Scientist: The target is an HTH marR-type domain-containing protein: MAATGGGYAEGRDRPRGSGPAAPESGGRTESESGDPTAPGSGGPTESGSSPARAGDSPGTGTAPARAGRPGATPAQALHAMDGLIATSMFGQQEMAQRLGLNVTDLTCFGYVLEAGENLVTAGDLAARAHVTTGAVTGILNRLERAGYVTRRPDPADRRRVRIAPVPDAVARVTALYGPYYARLNAQFDDYSPEEVAVLHDWFTRTRELMSDHLDGIRRGTAC

The starting design is a 64-residue minibinder: SNPKEEFENSPRGKWIKFLEEVLQEAIDMVTDMIKNGSKDYDRIERLLEAIEIIEEQIEVFKSQ

Predicted complex (target, then binder):
């Protein structure tokens, strides 16, 4: 029973789905802070009965006259999310098998890639993966033996160790995930910047919600 | 704001920059192995394949 329950929990432990190949998930999480226009539609439309503003002028140059998005209910959105999570869980299991890794180790390698040039510490990985520092040490040892990462001294603090991906491991993982992520990136051409901001907000909040829930479950199982 | 700087700070720009750094590291590793007369031909081959793959991925992301 515990093993069966672990399978479902593992699917939920990976809000990223099948995509550790490109750290754009983490990089995209950061992109909103770099946009000076901010994601929000939180414009000052409240209570104002301004007759005409420059913002009300027609003049959109984007794909005008395209069919709008079909409406959806919260229930339909949650159902779609559940389907995405299930597909991502099975996909991650398949990719881990092809790479000779278990799912947990591949997931942590994905966090290393997501950091890009800003190498992560073991503590960062433990926090991100919701595992103990001892568990992360085991994961990193396996990844290093498999040729996926190396440990490097932090130039700013020699007592810290940073985790760097090995180039041929990046290539192997990128070959499996890169084409999918390139198509996923291109899919955003069909979304407005405001719609992308809503998606970013939803995924960010939902990831936090799921992480908090998982932490609560783990504390409860100790009793 | 500077359009080039905005791209470089975007998620896609940061990912491309990361891949370019990994590419250079792979090139440096192969170069060192050849200069030092390494006989680890399997690793050299894997790194050469990695260089090709990473170059292709950089082009895919740049073309979006």
């Amino acid at each position: 029973m515990a093993a069966t329950g672990g399978g479902y929990a593992e699917g939920r432990d990976r809000p990223r789905g099948s995509g550790p190949a490109a750290p754009e998930s983490g990089g995209r999480t950061e992109s909103e802070s770099g946009d000076p226009t901010a994601p929000g539609s939180g414009g000052p439309t409240e209570s104002g009965s301004s007759p005409a503003r420059a913002g009300d002028s027609p003049g959109t140059g984007t794909a005008p006259a395209r069919a709008g998005r079909p409406g959806a209910t919260p229930a339909q959105a949650l159902h779609a999310m559940d389907g995405l999570i299930a597909t991502s869980m099975f996909g991650q299991q398949e990719m881990a098998q092809r790479l000779g890794l278990n799912v947990t180790d591949l997931t942590c390698f994905g966090y290393v890639l997501e950091a890009g040039e800003n190498l992560v510490t073991a503590g960062d990985l433990a926090a991100r993966a919701h595992v103990t520092t001892g568990a992360v040490t085991g994961i990193l040892n396996r990844l290093e033996r498999a040729g996926y990462v190396t440990r490097r001294p932090d130039p700013a603090d020699r007592r810290r160790v940073r985790i760097a991906p090995v180039p041929d491991a990046v290539a192997r993982v990128t070959a499996l995930y890169g084409p999918y992520y390139a198509r996923l990136n291109a899919q955003f051409d069909d979304y407005s910047p405001e719609e992308v901001a809503v998606l970013h907000d939803w995924f960010t909040r939902t990831r936090e919600l799921m992480s908090d829930h998982l932490d609560g479950i783990r504390r409860g199982t100790a009793c | 704001s500077n359009p080039k700087e905005e791209f470089e700070n975007s998620p896609r720009g940061k990912w491309i920059k990361f891949l370019e750094e990994v590419l250079q590291e792979a090139i440096d590793m192969v170069t060192d192995m050849i200069k030092n007369g390494s006989k680890d031909y399997d690793r050299i081959e894997r790194l050469l394949e990695a260089i090709e793959i990473i170059e292709e991925q950089i082009e895919v992301f740049k073309s979006q």

Colleague: All the structures and binding outcomes here are computed, not measured.

Scientist: The first candidate puts methionine in place of Trp15, which grazes the target's Leu113 from binder helix 2. Is it an improvement over the start?

Colleague: No, it's a predicted step backward, so the start remains the incumbent. No reliable bound arrangement emerges, and tryptophan's faint contact doesn't explain why.

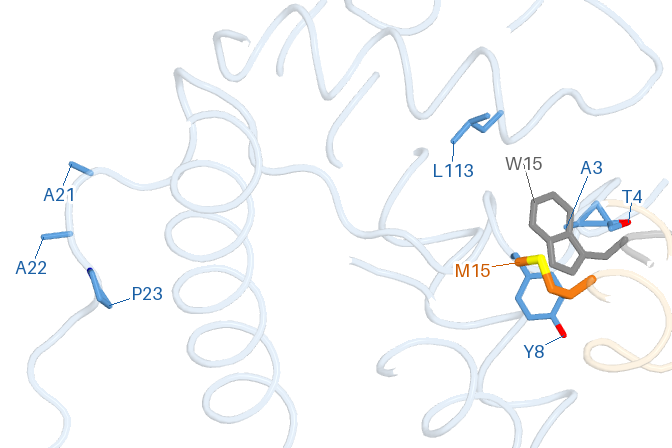
Methionine (orange) in place of Trp15 (gray), with target residues in blue, including Tyr8 and Leu113. These views use one predicted model apiece and draw its polar contacts as dashes; the text goes by what most predictions agree on, which may be fewer bonds.

Scientist: Binder Val22, also in helix 2, rests against the target's Pro167 and Val170. Does a candidate with lysine in its place gain or lose affinity?

Colleague: It loses predicted affinity, and its placement is uncertain. Those nonpolar neighbors probably offer a charged side chain nothing to replace the water it sheds. Valine stays.

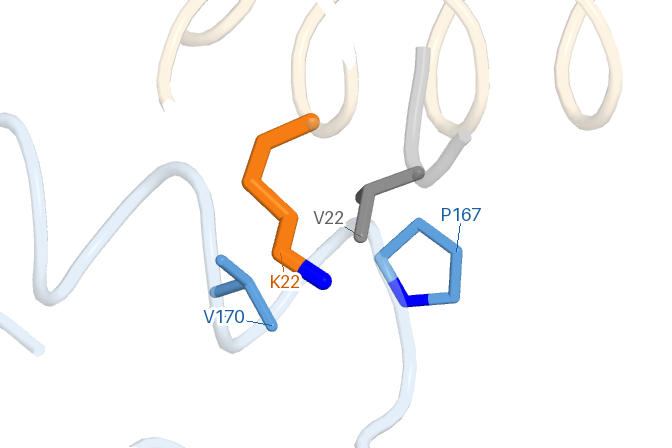
Lysine in place of Val22, with target Pro167 and Val170.

Scientist: Does binding rise with valine in place of Glu21, a binder helix 2 residue close to the target's Glu117?

Colleague: Yes, predicted binding rises, making this the incumbent. Val21 only brushes Glu117. The binder shifts, its Leu47 meeting target Asp168 while its Lys17 loses a salt bridge to Glu117. Removing the repulsion between two negative charges likely outweighs that loss.

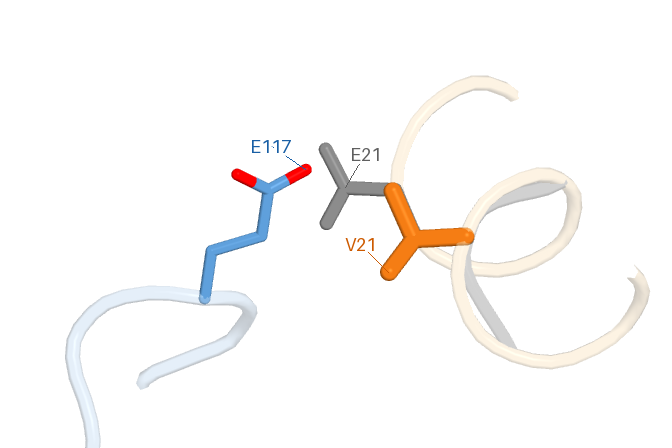
Valine in place of Glu21 near target Glu117, with the old binder overlaid on the new pose.

Scientist: Take two changes in binder helix 2: isoleucine in place of Pro11, which skims target Tyr8, and leucine in place of Val22, which sits against target Pro167 and Val170. Is that an improvement?

Colleague: No, it's a large step backward in the predictions, with no dependable docking, and neither change is kept. Leucine branches farther from the backbone than valine and may fit that spot poorly, while losing proline could alter the beginning of the helix. Either or both could be responsible.

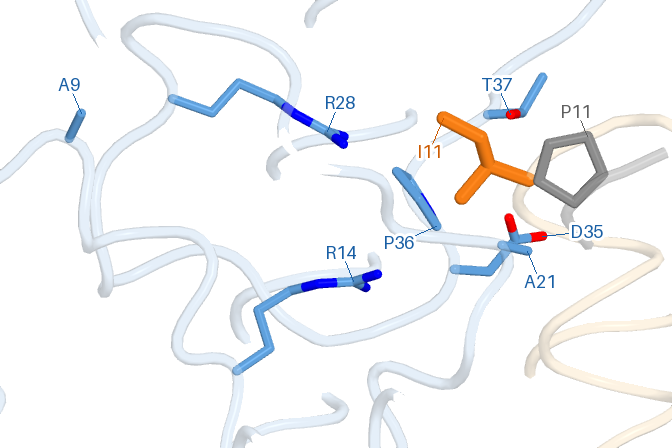
Isoleucine in place of Pro11, with target residues including Ala9, Arg14 and Ala21.

Scientist: Binder Leu19, in helix 2, just reaches the target's Val170. With glutamine in its place, is affinity gained or lost?

Colleague: A great deal of predicted affinity is lost, so the incumbent stands. Where this candidate would sit is unclear. A flexible polar amide may be a poor substitute for a hydrophobic side chain beside valine.

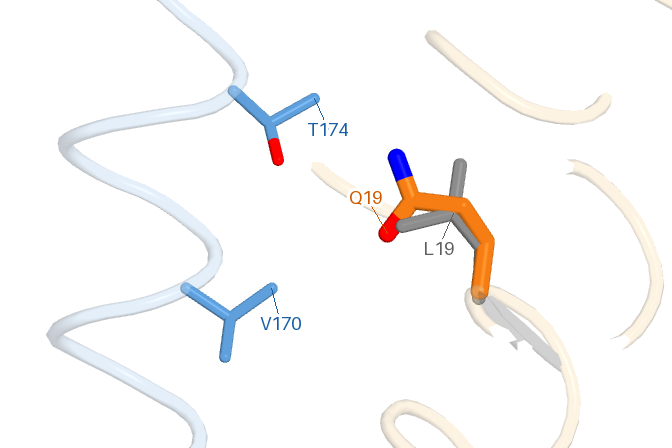
Glutamine in place of Leu19, overlaid on the earlier design's pose, with target Val170 and Thr174.

Scientist: And with tyrosine in place of Leu19, starting from that same light contact with Val170, does binding rise?

Colleague: Yes, modelled binding rises, and this becomes the incumbent. Tyr19 lies against target Val170 and Thr174 and makes a hydrogen bond to Thr174. The binder moves, bringing its Ile53 against Thr174 too. Tyrosine seems to suit this mixed patch, offering a broad ring to the nonpolar atoms and a hydroxyl for hydrogen bonding. Glutamine can form hydrogen bonds as well, but has no such ring.

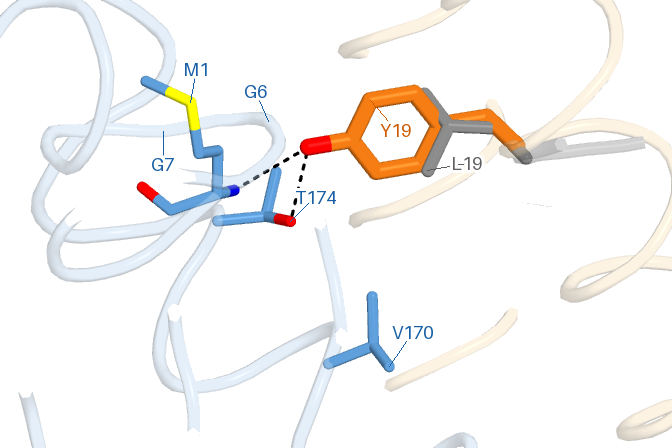
Tyrosine in place of Leu19, with target residues including Val170 and Thr174.

Scientist: Binder Trp15 now makes glancing contact with the target's Met1, Leu113 and Glu114. Is lysine in its place an improvement?

Colleague: Yes, a predicted improvement, and it's carried forward. Lys15 has no lasting contact with the target, but the binder repositions and its Gln64 meets target Asn185. A charged side chain may be comfortable facing water here, though the contacts don't really explain why lysine beats tryptophan while methionine falls short.

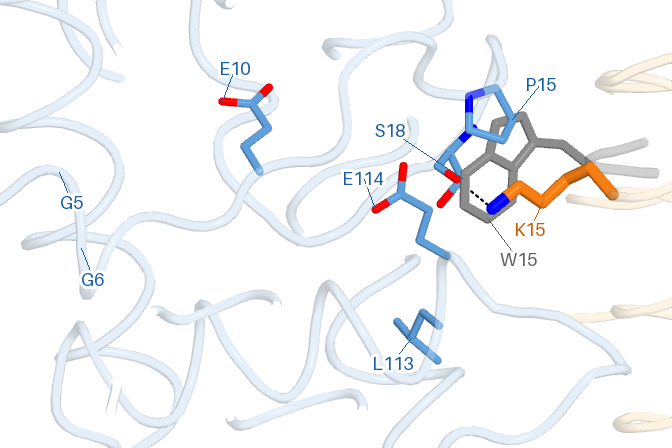
Lysine in place of Trp15, with target residues including Glu10, Leu113 and Glu114.

Scientist: Binder Glu25 in helix 2 forms a salt bridge with target Arg152, and binder Ala50 in helix 3 lies against target Asp168. Does a candidate with lysine in place of Glu25 and phenylalanine in place of Ala50 gain or lose affinity?

Colleague: Its computed affinity drops sharply, and both changes are set aside. There is no trustworthy picture of the complex. Lysine would turn an attraction to Arg152 into repulsion, and phenylalanine may be too big for alanine's space, but the two effects can't be separated.

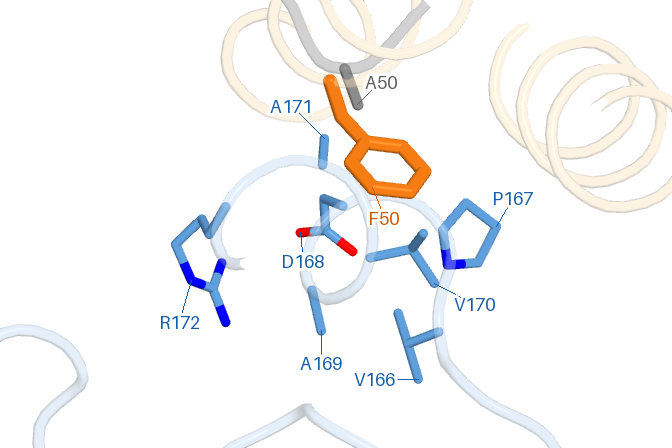
Phenylalanine in place of Ala50, overlaid on the earlier design's pose, with target residues including Pro167, Asp168 and Ala171.

Scientist: Suppose leucine goes back in place of Tyr19, the binder residue that covers target Val170 and hydrogen-bonds to Thr174. Does binding rise?

Colleague: No, it's predicted to fall steeply, so tyrosine stays. Leu19 keeps no consistent hold on the target. As the binder shifts, its Lys15 meets target Tyr8, but its Phe18 leaves target Leu113 and its Gln64 leaves target Asn185. This suggests that tyrosine helps seat the whole binder, beyond making contacts of its own.

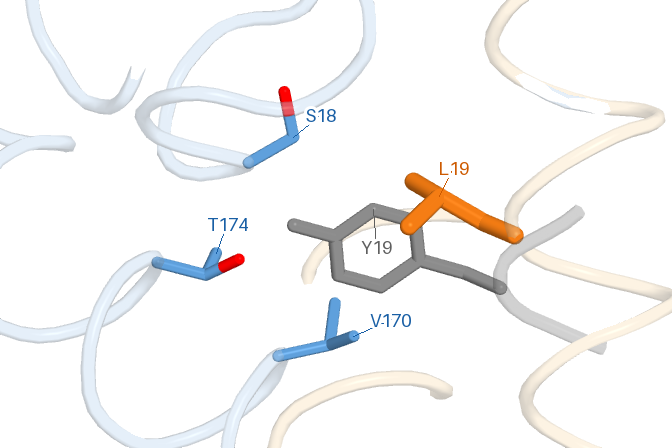
Leucine in place of Tyr19, with target Ser18, Val170 and Thr174.

Scientist: What about methionine in place of binder Val22, against the target's Pro167 and Val170? Is that an improvement?

Colleague: No, it's predicted to be on par, and the incumbent keeps valine. The binder adjusts, with Met22 retaining both contacts and reaching target Pro165 as well. A flexible, unbranched nonpolar chain can probably adapt to this surface, but the added contact brings no evident advantage.

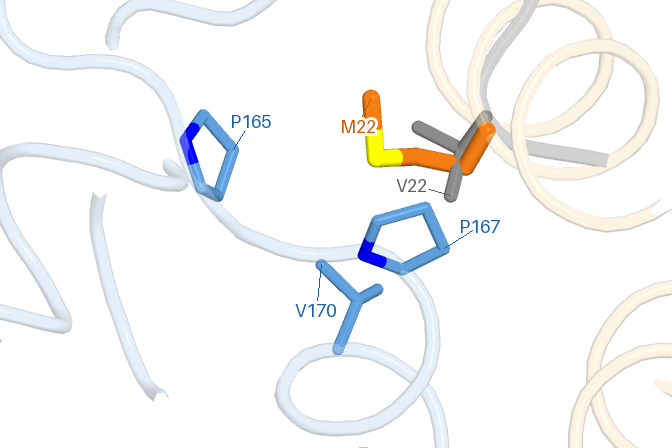
Methionine in place of Val22, with target Pro165, Pro167 and Val170.

Scientist: Another candidate has leucine in place of Arg12, in binder helix 2, and leucine in place of Ile54, in helix 3. Arg12 has no regular partner on the target, while Ile54 leans on target Ala171. Does it gain or lose affinity?

Colleague: It gains predicted affinity, and both changes enter the incumbent. The binder settles differently, yet Leu12 still lacks a stable contact and Leu54 still meets Ala171. Leucine generally favors a helix more than isoleucine does, which might help. The contacts don't account for the gain, though, and neither change can be credited alone.

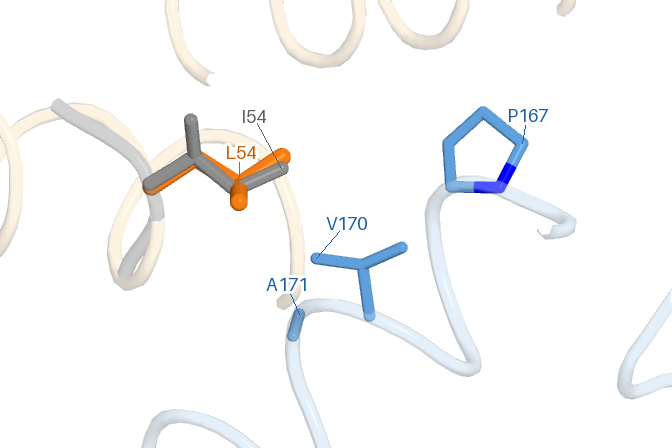
Leucine in place of Ile54, with target Pro167, Val170 and Ala171.

Scientist: Binder Ile53, in helix 3, nestles against Ala171, Thr174 and Ala175 on a target helix. Does binding rise with methionine in its place?

Colleague: No, computed binding falls, and isoleucine is retained. In the shifted complex, Met53 keeps the two alanines but loses Thr174. Isoleucine's compact, branched shape probably fills this patch better than a slender chain does.

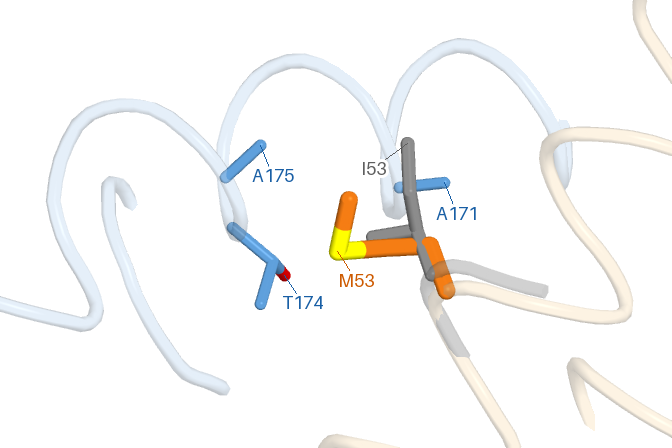
Methionine in place of Ile53, with target Ala171, Thr174 and Ala175.

Scientist: Gln64, in the loop at the binder's tail, touches target Asn185. Is valine in its place an improvement?

Colleague: No, it's modelled as a step backward, so glutamine stays. The binder moves, and Val64 finds no persistent partner. Valine is likely too short, and perhaps too nonpolar, to engage the asparagine.

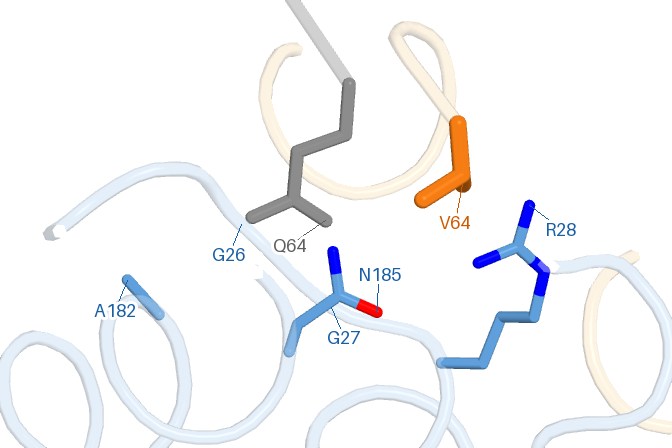
Valine in place of Gln64, with target residues including Ala182 and Asn185.

Scientist: In binder helix 3, Leu47 rests on target Asp168 and Gln57 on target Thr174. With asparagine in place of Leu47 and glutamate in place of Gln57, is affinity gained or lost?

Colleague: Predicted affinity is lost, leaving the incumbent as it was. Asn47 only grazes target Pro167 and Asp168, while Glu57 stays on Thr174. The binder shifts so that its Arg46 presses against Asp168, but its Arg43 loses a salt bridge to that aspartate and its Ile53 comes off Thr174. The shorter side chain at 47 may loosen the fit, though the new charge at 57 could matter too.

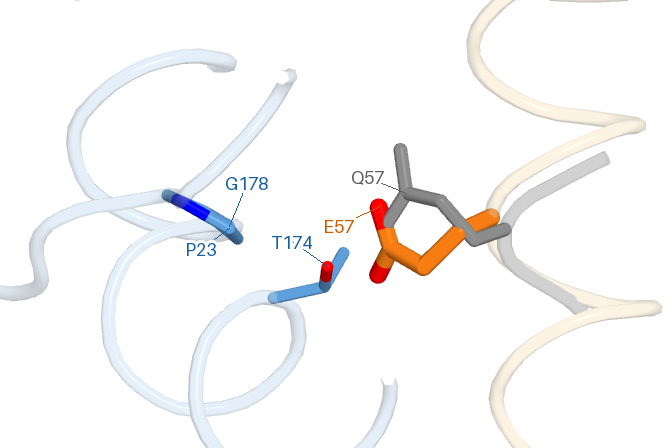
Glutamate in place of Gln57, with target Pro23, Thr174 and Gly178.

Scientist: On the same binder helix, Ala50 adjoins target Asp168 and Leu54 adjoins target Ala171. Does binding rise with leucine in place of Ala50 and threonine in place of Leu54?

Colleague: No, predicted binding falls a long way, with no convincing bound position, and neither change is adopted. Leucine may crowd Asp168, while threonine offers Ala171 less nonpolar surface and is less suited to a helix. Both candidates that enlarge Ala50 fare badly, but each carries a second change, so crowding remains an inference.

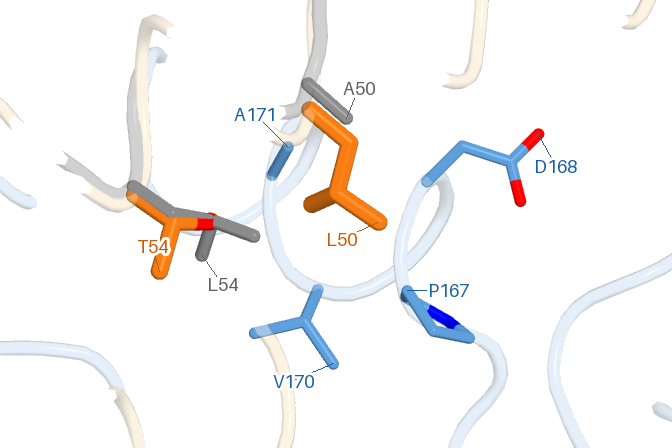
Leucine in place of Ala50 and threonine in place of Leu54, overlaid on the earlier design's pose, with target Pro167, Asp168, Val170 and Ala171.

Scientist: Which design ranks highest overall?

Colleague: The one with leucine in place of Arg12, lysine in place of Trp15, tyrosine in place of Leu19, valine in place of Glu21 and leucine in place of Ile54. It's predicted to bind far better than the start, and its interface is modelled with confidence. Its sequence is: SNPKEEFENSPLGKKIKFYEVVLQEAIDMVTDMIKNGSKDYDRIERLLEAIEILEEQIEVFKSQ

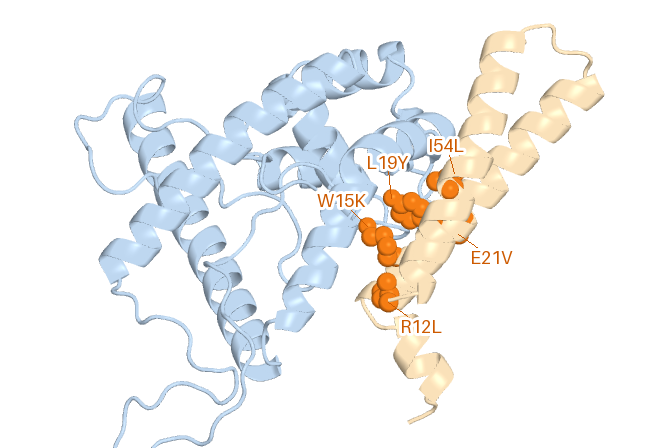
The whole final complex, with the target pale blue, the binder pale orange and the side chains that differ from the start as orange spheres.

Scientist: So what does this target want from a binder?

Colleague: The predictions favor two helices presenting a close-fitting, mostly nonpolar face with complementary charges around it. On binder helix 2, the clearest preference is for Tyr19, with its ring and hydrogen bond at the target's Val170 and Thr174 patch. Leucine and glutamine do much worse there. Position 22 takes valine or methionine against target Pro167 and Val170. Binder Phe18 covers target Leu113, Gly116, Glu117 and Pro165, and binder Met29 meets Pro167, though no candidate varies those two.

On binder helix 3, they favor the branched Ile53 across target Ala171, Thr174 and Ala175, and beyond the helix, the long polar Gln64 beside target Asn185. The case for binder Leu47 and a small Ala50 at target Asp168, Leu54 at Ala171 and Gln57 at Thr174 rests on paired changes, so it is less certain.

As for charge, the top design pairs its Glu25 with target Arg152, and its Arg43 and Arg46 with target Asp168. The predictions argue against a negative charge at binder position 21 beside target Glu117, against lysine at the nonpolar position 22 and, more tentatively, against a positive charge at 25 or a bulky side chain at 50.